Researcher: The target is elongation factor P from Chloroherpeton thalassium, and the binder is a nanobody, numbered sequentially along its chain.

Target: MATTSDLAKGVILRFNGNLHILEEISHHTPGNKRGFYQAKMRNLRNGRIVENKFRSGEAVEIVSTERRKHQYLYQDGLDYVMMDGDTYEQLHISNELIGEQAKFLKESMEVDLVFTTDGEIIQAEVPVFVELEVTETDPTTKDDRANSGTKPATMETGAIIQVPMFVQNGDFIRIDTRTGEYIERAKK

Starting nanobody: QVQLVESGGGLAKPGGSLRLSCVATGTNFLIDLMGWYRQAPGKDRELVAEILLFNRTNYADSVKGRFTISRDDAKNAVYLQMSDLKSEDTAVYYCNIMIKEFVGGKEKPNRYWGQGTRVTVSS

A model of the two together, with the target as the first chain:
Amino acid sequence: MATTSDLAKGVILRFNGNLHILEEISHHTPGNKRGFYQAKMRNLRNGRIVENKFRSGEAVEIVSTERRKHQYLYQDGLDYVMMDGDTYEQLHISNELIGEQAKFLKESMEVDLVFTTDGEIIQAEVPVFVELEVTETDPTTKDDRANSGTKPATMETGAIIQVPMFVQNGDFIRIDTRTGEYIERAKK
Amino acid sequence: QVQLVESGGGLAKPGGSLRLSCVATGTNFLIDLMGWYRQAPGKDRELVAEILLFNRTNYADSVKGRFTISRDDAKNAVYLQMSDLKSEDTAVYYCNIMIKEFVGGKEKPNRYWGQGTRVTVSS
């Protein structure tokens, strides 16, 4: 059974029915009696910061996590269908769980899912870098090759990102999915 | 304000080892992403390794099996253990972190960069 002495930055706990990740923790021992732990934690569903005092020695529900590799198969309505790489079991993952990075997903891409020991999915991890084909962007001219500016480009997945002026239709580009930033042209 | 303090760079012989460290100060938030980029003279900056929450790691192909990234969330620190160093690893290494902040219920990523620490691998 976990207690407050097991709390540390980065620990995941269930608090008031919801999972939280501990962002800040400090131990205070006022007077000469039992102390408390002042905790600042982030609700994993909505990102809100919650503060709480835990009495020293209080039981806490610490939750372990496991990452499992999945393959994105196809979209089914508002859900993304994922297949476990080991068991081949299929799961429906909501667009809200994936977030804005969903626009970078192409069928067959590897997506890691983070599960709690209770089996709850708390995170879907889109590949950090993807290589996608440009399907539409303004043509490149000779002057644009020396230009340090950017232009919008539409990727094969429908995502629109800013790319250097030298990028052309049909190029494959490497994208940082966390920021939406162009990284480099990739080999086809 | 967030500041990144890098250390551990220097000179190494081929086949040698170095350990880079980076500590983030000026933030109380849990850091979502920590990583290392490098830039060799005359080349573009490239990702070397990164580590996300739940210990998800990503490595450049050129360093897989030789470099190991780790994080210590209590210290807001990220480490890069470099082994079997090659002359191609000579570069300035930059620490990078990303902190996700929620503003009005919308996710806002903020990126921060270190000043760089030089690694030179030569006989």

How does the starting design sit?

Modeller: It has no reliable placement on the target. All structures here, and every gain, loss or tie, are computational estimates rather than measurements. Each mutant is compared with the parent, meaning the best design so far.

Researcher: What does the replacement P109N in the binder's CDR3 do?

Modeller: Predicted affinity decreases. Asparagine allows the backbone more freedom than proline, but neither design settles on the target, so no contact explains the loss.

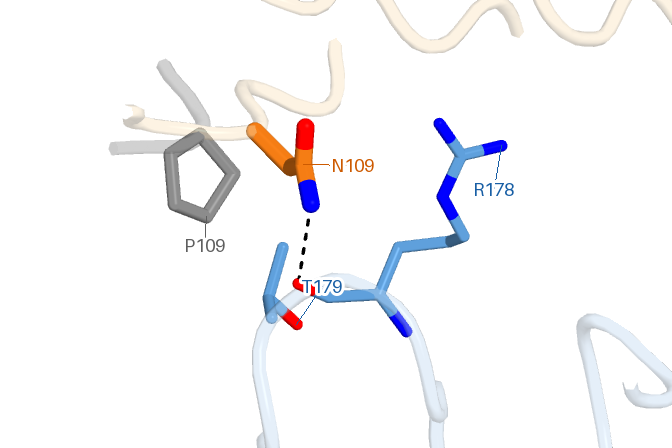
P109N near the target's Arg178 and Thr179, with the old side chain gray, the new one orange and target residues blue. The close-ups each come from a single predicted structure, whose polar contacts are dashed; the text counts only contacts that most of the models share.

Researcher: What about L30R with D32Y in CDR1?

Modeller: That mutant scores below the parent. One replacement adds a positive charge and the other trades an acid for an aromatic ring. The pose remains uncertain, and their effects cannot be separated.

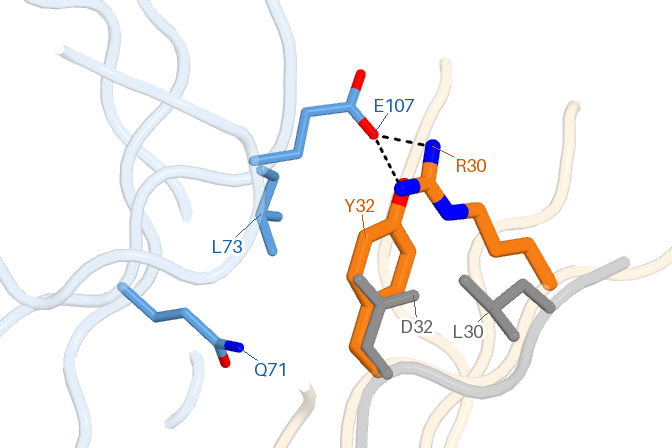
L30R and D32Y near the target's Gln71, Leu73 and Glu107, with the old binder laid onto the new pose.

Researcher: And R111N in CDR3?

Modeller: It is expected to be a weaker binder. A long, positive side chain becomes short and neutral, but without a dependable pose the cause is unclear. The starting design remains the parent.

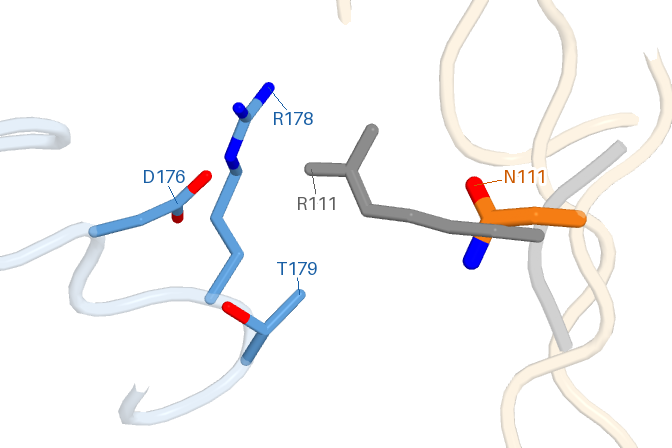
R111N with the target's Asp176, Arg178 and Thr179.

Researcher: How does L52M in CDR2 fare together with F102Q in CDR3?

Modeller: Predicted affinity rises, and this mutant becomes the parent. A pose now emerges in which the binder's Met52 grazes the target's Val128 and Arg178, while its Gln102 makes no lasting contact. A more flexible side chain at 52 might help, as might losing an aromatic ring at 102, but neither can be given the credit alone.

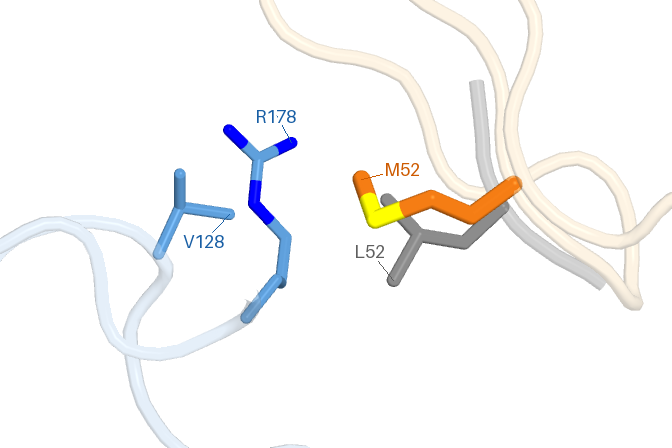
L52M with the target's Val128 and Arg178.

Researcher: What happens with L53D in CDR2?

Modeller: Predicted affinity falls sharply. The binder's Leu53 only brushes the target's Arg67 and Glu125, yet with aspartate the placement becomes unreliable. A short acid may be poorly suited to a surface that has acidic groups of its own. Leucine stays.

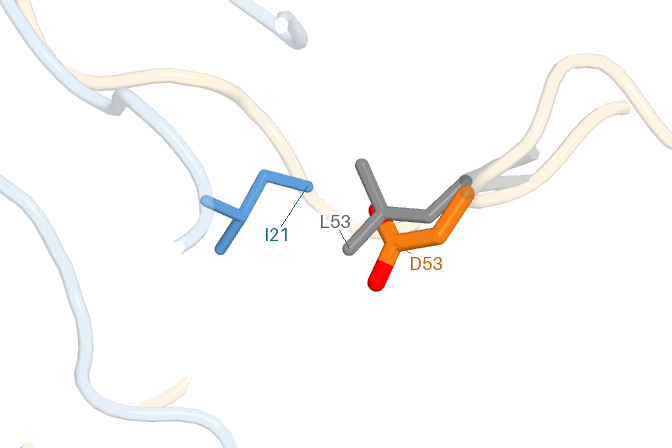
L53D with the target's Ile21.

Researcher: And F29S in CDR1?

Modeller: It scores far above the parent and takes its place. The binder's Phe29 rests against the target's Glu23, whereas Ser29 hydrogen-bonds to the neighbouring Glu24. The binder's Leu53 also comes to lie against the target's Ile21. A small hydroxyl-bearing residue probably suits this acidic stretch better than a bulky ring, and may let the adjoining loop settle.

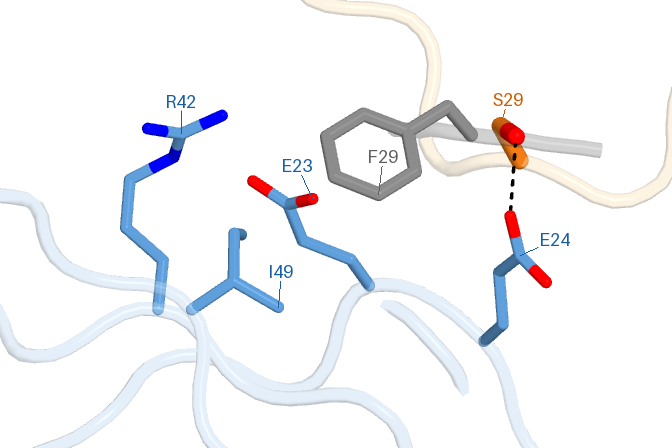
F29S with the target's Glu23, Glu24, Arg42 and Ile49.

Researcher: What does E107T in CDR3 change?

Modeller: Predicted affinity is about the same, so the parent stays. The binder's Glu107 forms a salt bridge with the target's Arg42, and threonine has no stable contact. However, the binder's Asp32 picks up a salt bridge to that same arginine, and its Gln102 hydrogen-bonds to the backbone of the target's Gly47. Those new contacts may make up for the loss.

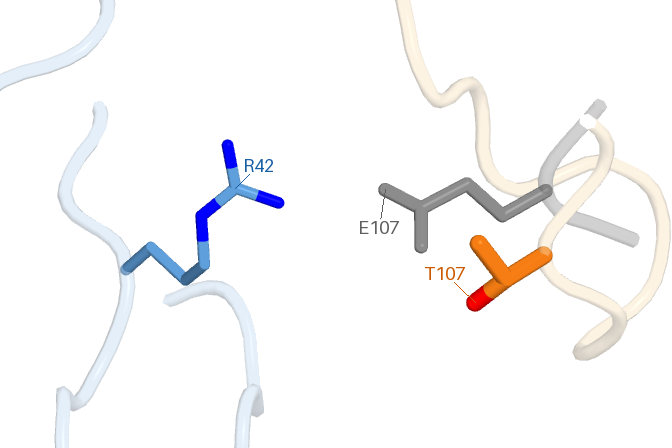
E107T with the target's Arg42.

Researcher: How about M52Q in CDR2?

Modeller: The mutant is inferior by the score. In this parent, the binder's Met52 nestles against the target's Val128, while glutamine only skims Val128 and Arg178. The two side chains are similar in length, which suggests that a polar amide is a poorer partner for the valine than methionine's nonpolar end. Met52 is kept.

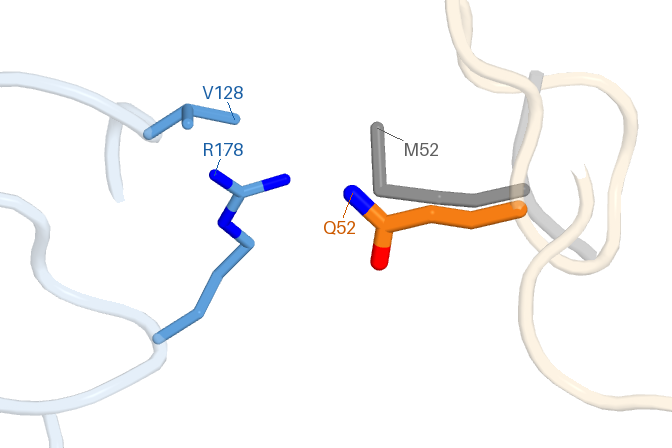
M52Q with the target's Val128 and Arg178.

Researcher: What comes of L30K in CDR1 with R56Y in CDR2?

Modeller: Predicted affinity decreases steeply, so neither is carried forward. The binder's Leu30 lies against the target's Lys9, Gly10, Ile21 and Glu23, and shares a backbone-to-backbone hydrogen bond with Glu23. The binder's Arg56 presses against the target's Glu125, forms a salt bridge with it and hydrogen-bonds to the backbone of Val126. The mutant has no trustworthy pose. Lysine may be unwelcome beside the target's Lys9, and tyrosine cannot supply the salt bridge, but either or both could be responsible.

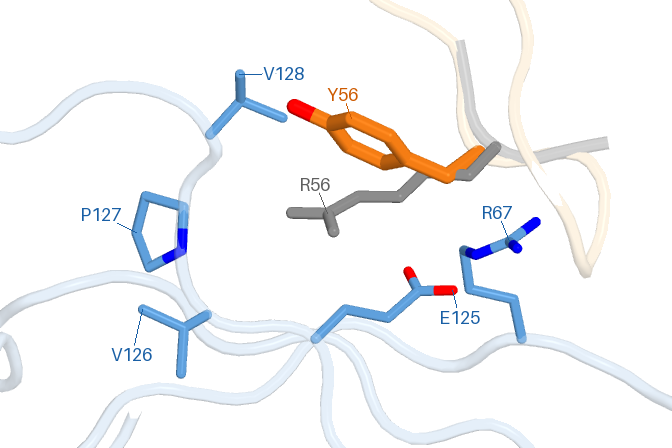
R56Y with the target's Arg67, Glu125, Val126, Pro127 and Val128, the mutant laid onto the earlier design's pose.

Researcher: And F54I in CDR2?

Modeller: This is expected to be a stronger binder, and it becomes the parent. The binder's Phe54 touches the target's Ile12, Ile21, Ile122 and Gln123. Isoleucine keeps only Ile12 of these, along with the hydrogen bond from its backbone to the target's Arg67. Elsewhere, the binder's Asn58 gains contact with the target's Val128, and its Asn28 loses a backbone hydrogen bond to the target's Lys9. The smaller side chain may let CDR2 seat better, though the contacts alone do not clearly explain the gain.

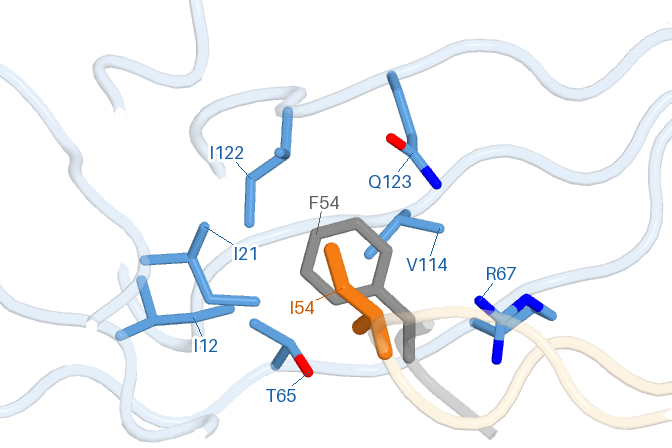
F54I with the target's Ile12, Ile21, Thr65, Arg67, Val114, Ile122 and Gln123.

Researcher: What does L53R do in that loop?

Modeller: The mutant scores level with the parent, so leucine stays. The binder's Leu53 leans on the target's Ile21. Arginine instead lies along the target's Glu23 and forms a salt bridge with it, but also comes close to the target's positive Arg42. The new attraction may be offset by that repulsion and the lost nonpolar contact. A partnership with Glu23 also fits the poor result for aspartate here.

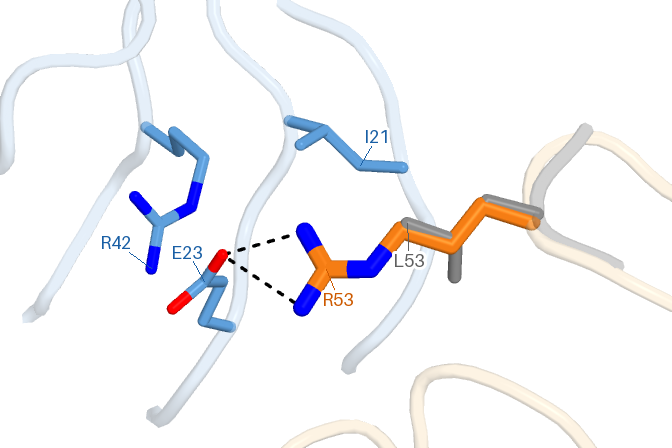
L53R with the target's Ile21, Glu23 and Arg42.

Researcher: How do L33F in CDR1 and R56H in CDR2 fare together?

Modeller: They score far below the parent and are not kept. The binder's Leu33 has only a glancing contact with the target's Arg178, while its Arg56 holds the target's Glu125 and the Val126 backbone. After the replacements, the pose is uncertain. Histidine is shorter than arginine and mostly uncharged, so it probably cannot do the same job, although Phe33 could contribute to the loss.

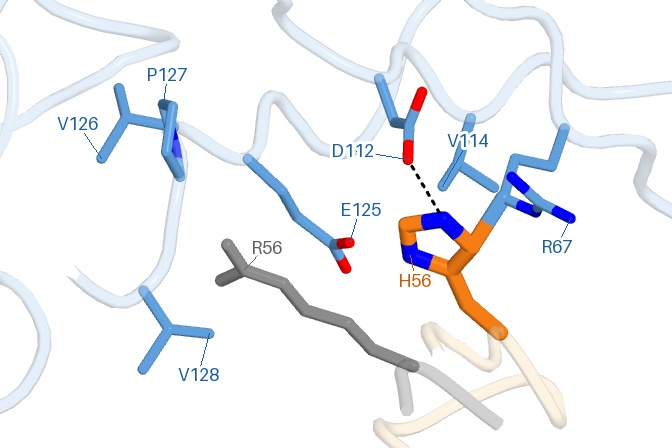
R56H with the target's Arg67, Asp112, Val114, Glu125, Val126, Pro127 and Val128.

Researcher: What about R56F alone?

Modeller: Predicted affinity falls a long way, and the parent stands. Phenylalanine can form neither the salt bridge to the target's Glu125 nor the side-chain hydrogen bond to its Val126, and the binder no longer has a well-defined placement. Replacing Arg56 is therefore enough by itself to cause a large loss, and bulk appears to be no substitute for its polar contacts.

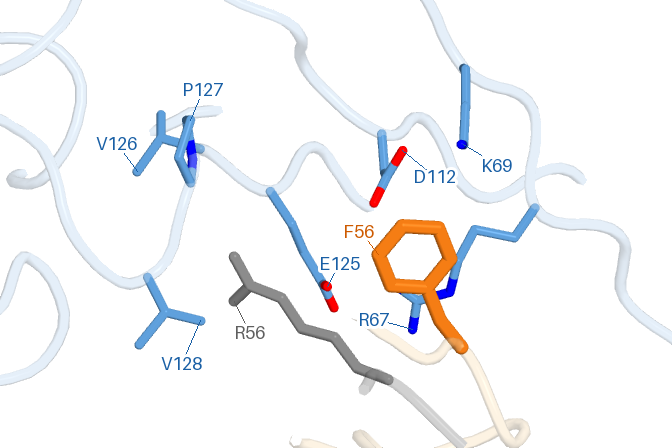
R56F with the target's Arg67, Lys69, Asp112, Glu125, Val126, Pro127 and Val128.

Researcher: And S29F, restoring the original CDR1 residue in this parent?

Modeller: It is inferior by the score, so serine is retained. Both residues touch the target's Glu24, but only serine hydrogen-bonds to it. The binder's Asn28 regains its backbone hydrogen bond to the target's Lys9, and its Asp32 forms a salt bridge with the target's Arg42, apparently without compensating. That supports a role for the serine hydroxyl.

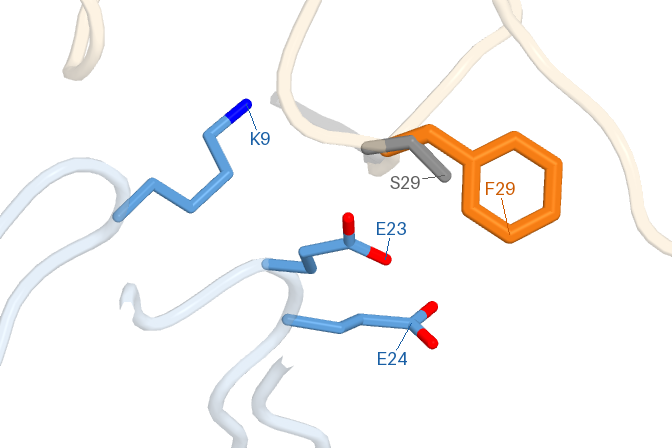
S29F with the target's Lys9, Glu23 and Glu24.

Researcher: What does R56E give in CDR2?

Modeller: It is expected to be a much weaker binder, and the parent is unchanged. Arginine's contacts with the target's Glu125 and Val126 give way to an unresolved pose. Glutamate would put a negative charge beside Glu125, but the uncharged replacements also fare badly, so losing arginine's interactions is the likely common cause.

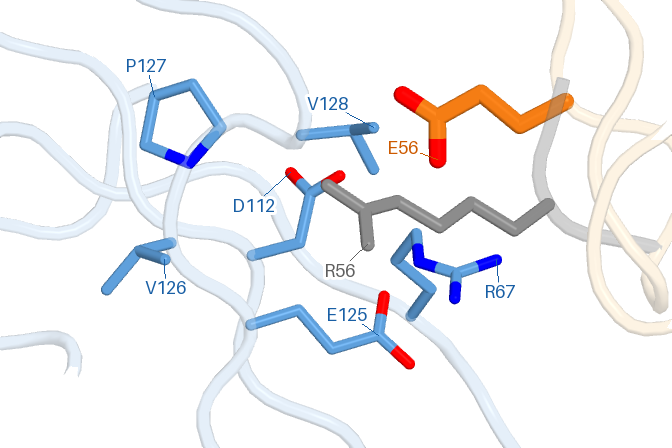
R56E with the target's Arg67, Asp112, Glu125, Val126, Pro127 and Val128.

Researcher: Which design is best overall?

Modeller: The one carrying F29S, L52M, F54I and F102Q. It scores far above the start, and its interface is predicted with confidence.

Final nanobody: QVQLVESGGGLAKPGGSLRLSCVATGTNSLIDLMGWYRQAPGKDRELVAEIMLINRTNYADSVKGRFTISRDDAKNAVYLQMSDLKSEDTAVYYCNIMIKEQVGGKEKPNRYWGQGTRVTVSS

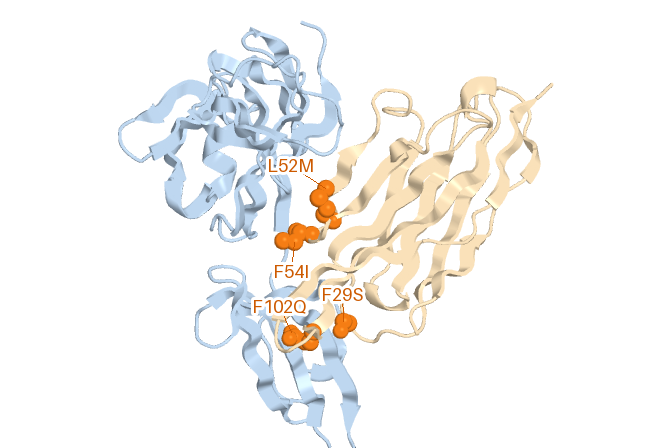
The final complex, with the target pale blue, the binder pale orange and the side chains that differ from the start as orange spheres.

Researcher: What does this target want from a binder?

Modeller: The predictions favor an interface carried largely by CDR1 and CDR2. The clearest preference is for arginine at binder position 56, engaging the target's Glu125 and Val126 backbone. Position 29 favors a small hydrogen-bond donor for the target's Glu24. The binder's Leu30, Leu53 and Ile54 cover the nonpolar patch around the target's Gly10, Ile12 and Ile21, although arginine serves about as well at 53. At 52, methionine is preferred to glutamine.

Other modelled contacts surround that core. The binder's Glu50 pairs with the target's Arg178, and its Asn58 meets the target's Val128. From the framework, Leu47 touches the target's Phe129, while Asp73 and Asn76 contact the target's Lys9. These positions are untested by replacement. The binder's Glu107 pairs with the target's Arg42 but appears dispensable, and its Lys100 sits near that same arginine, a possible repulsion.

The predictions argue against aspartate at 53, against phenylalanine at 29 or 54, and most consistently against giving up the arginine at 56.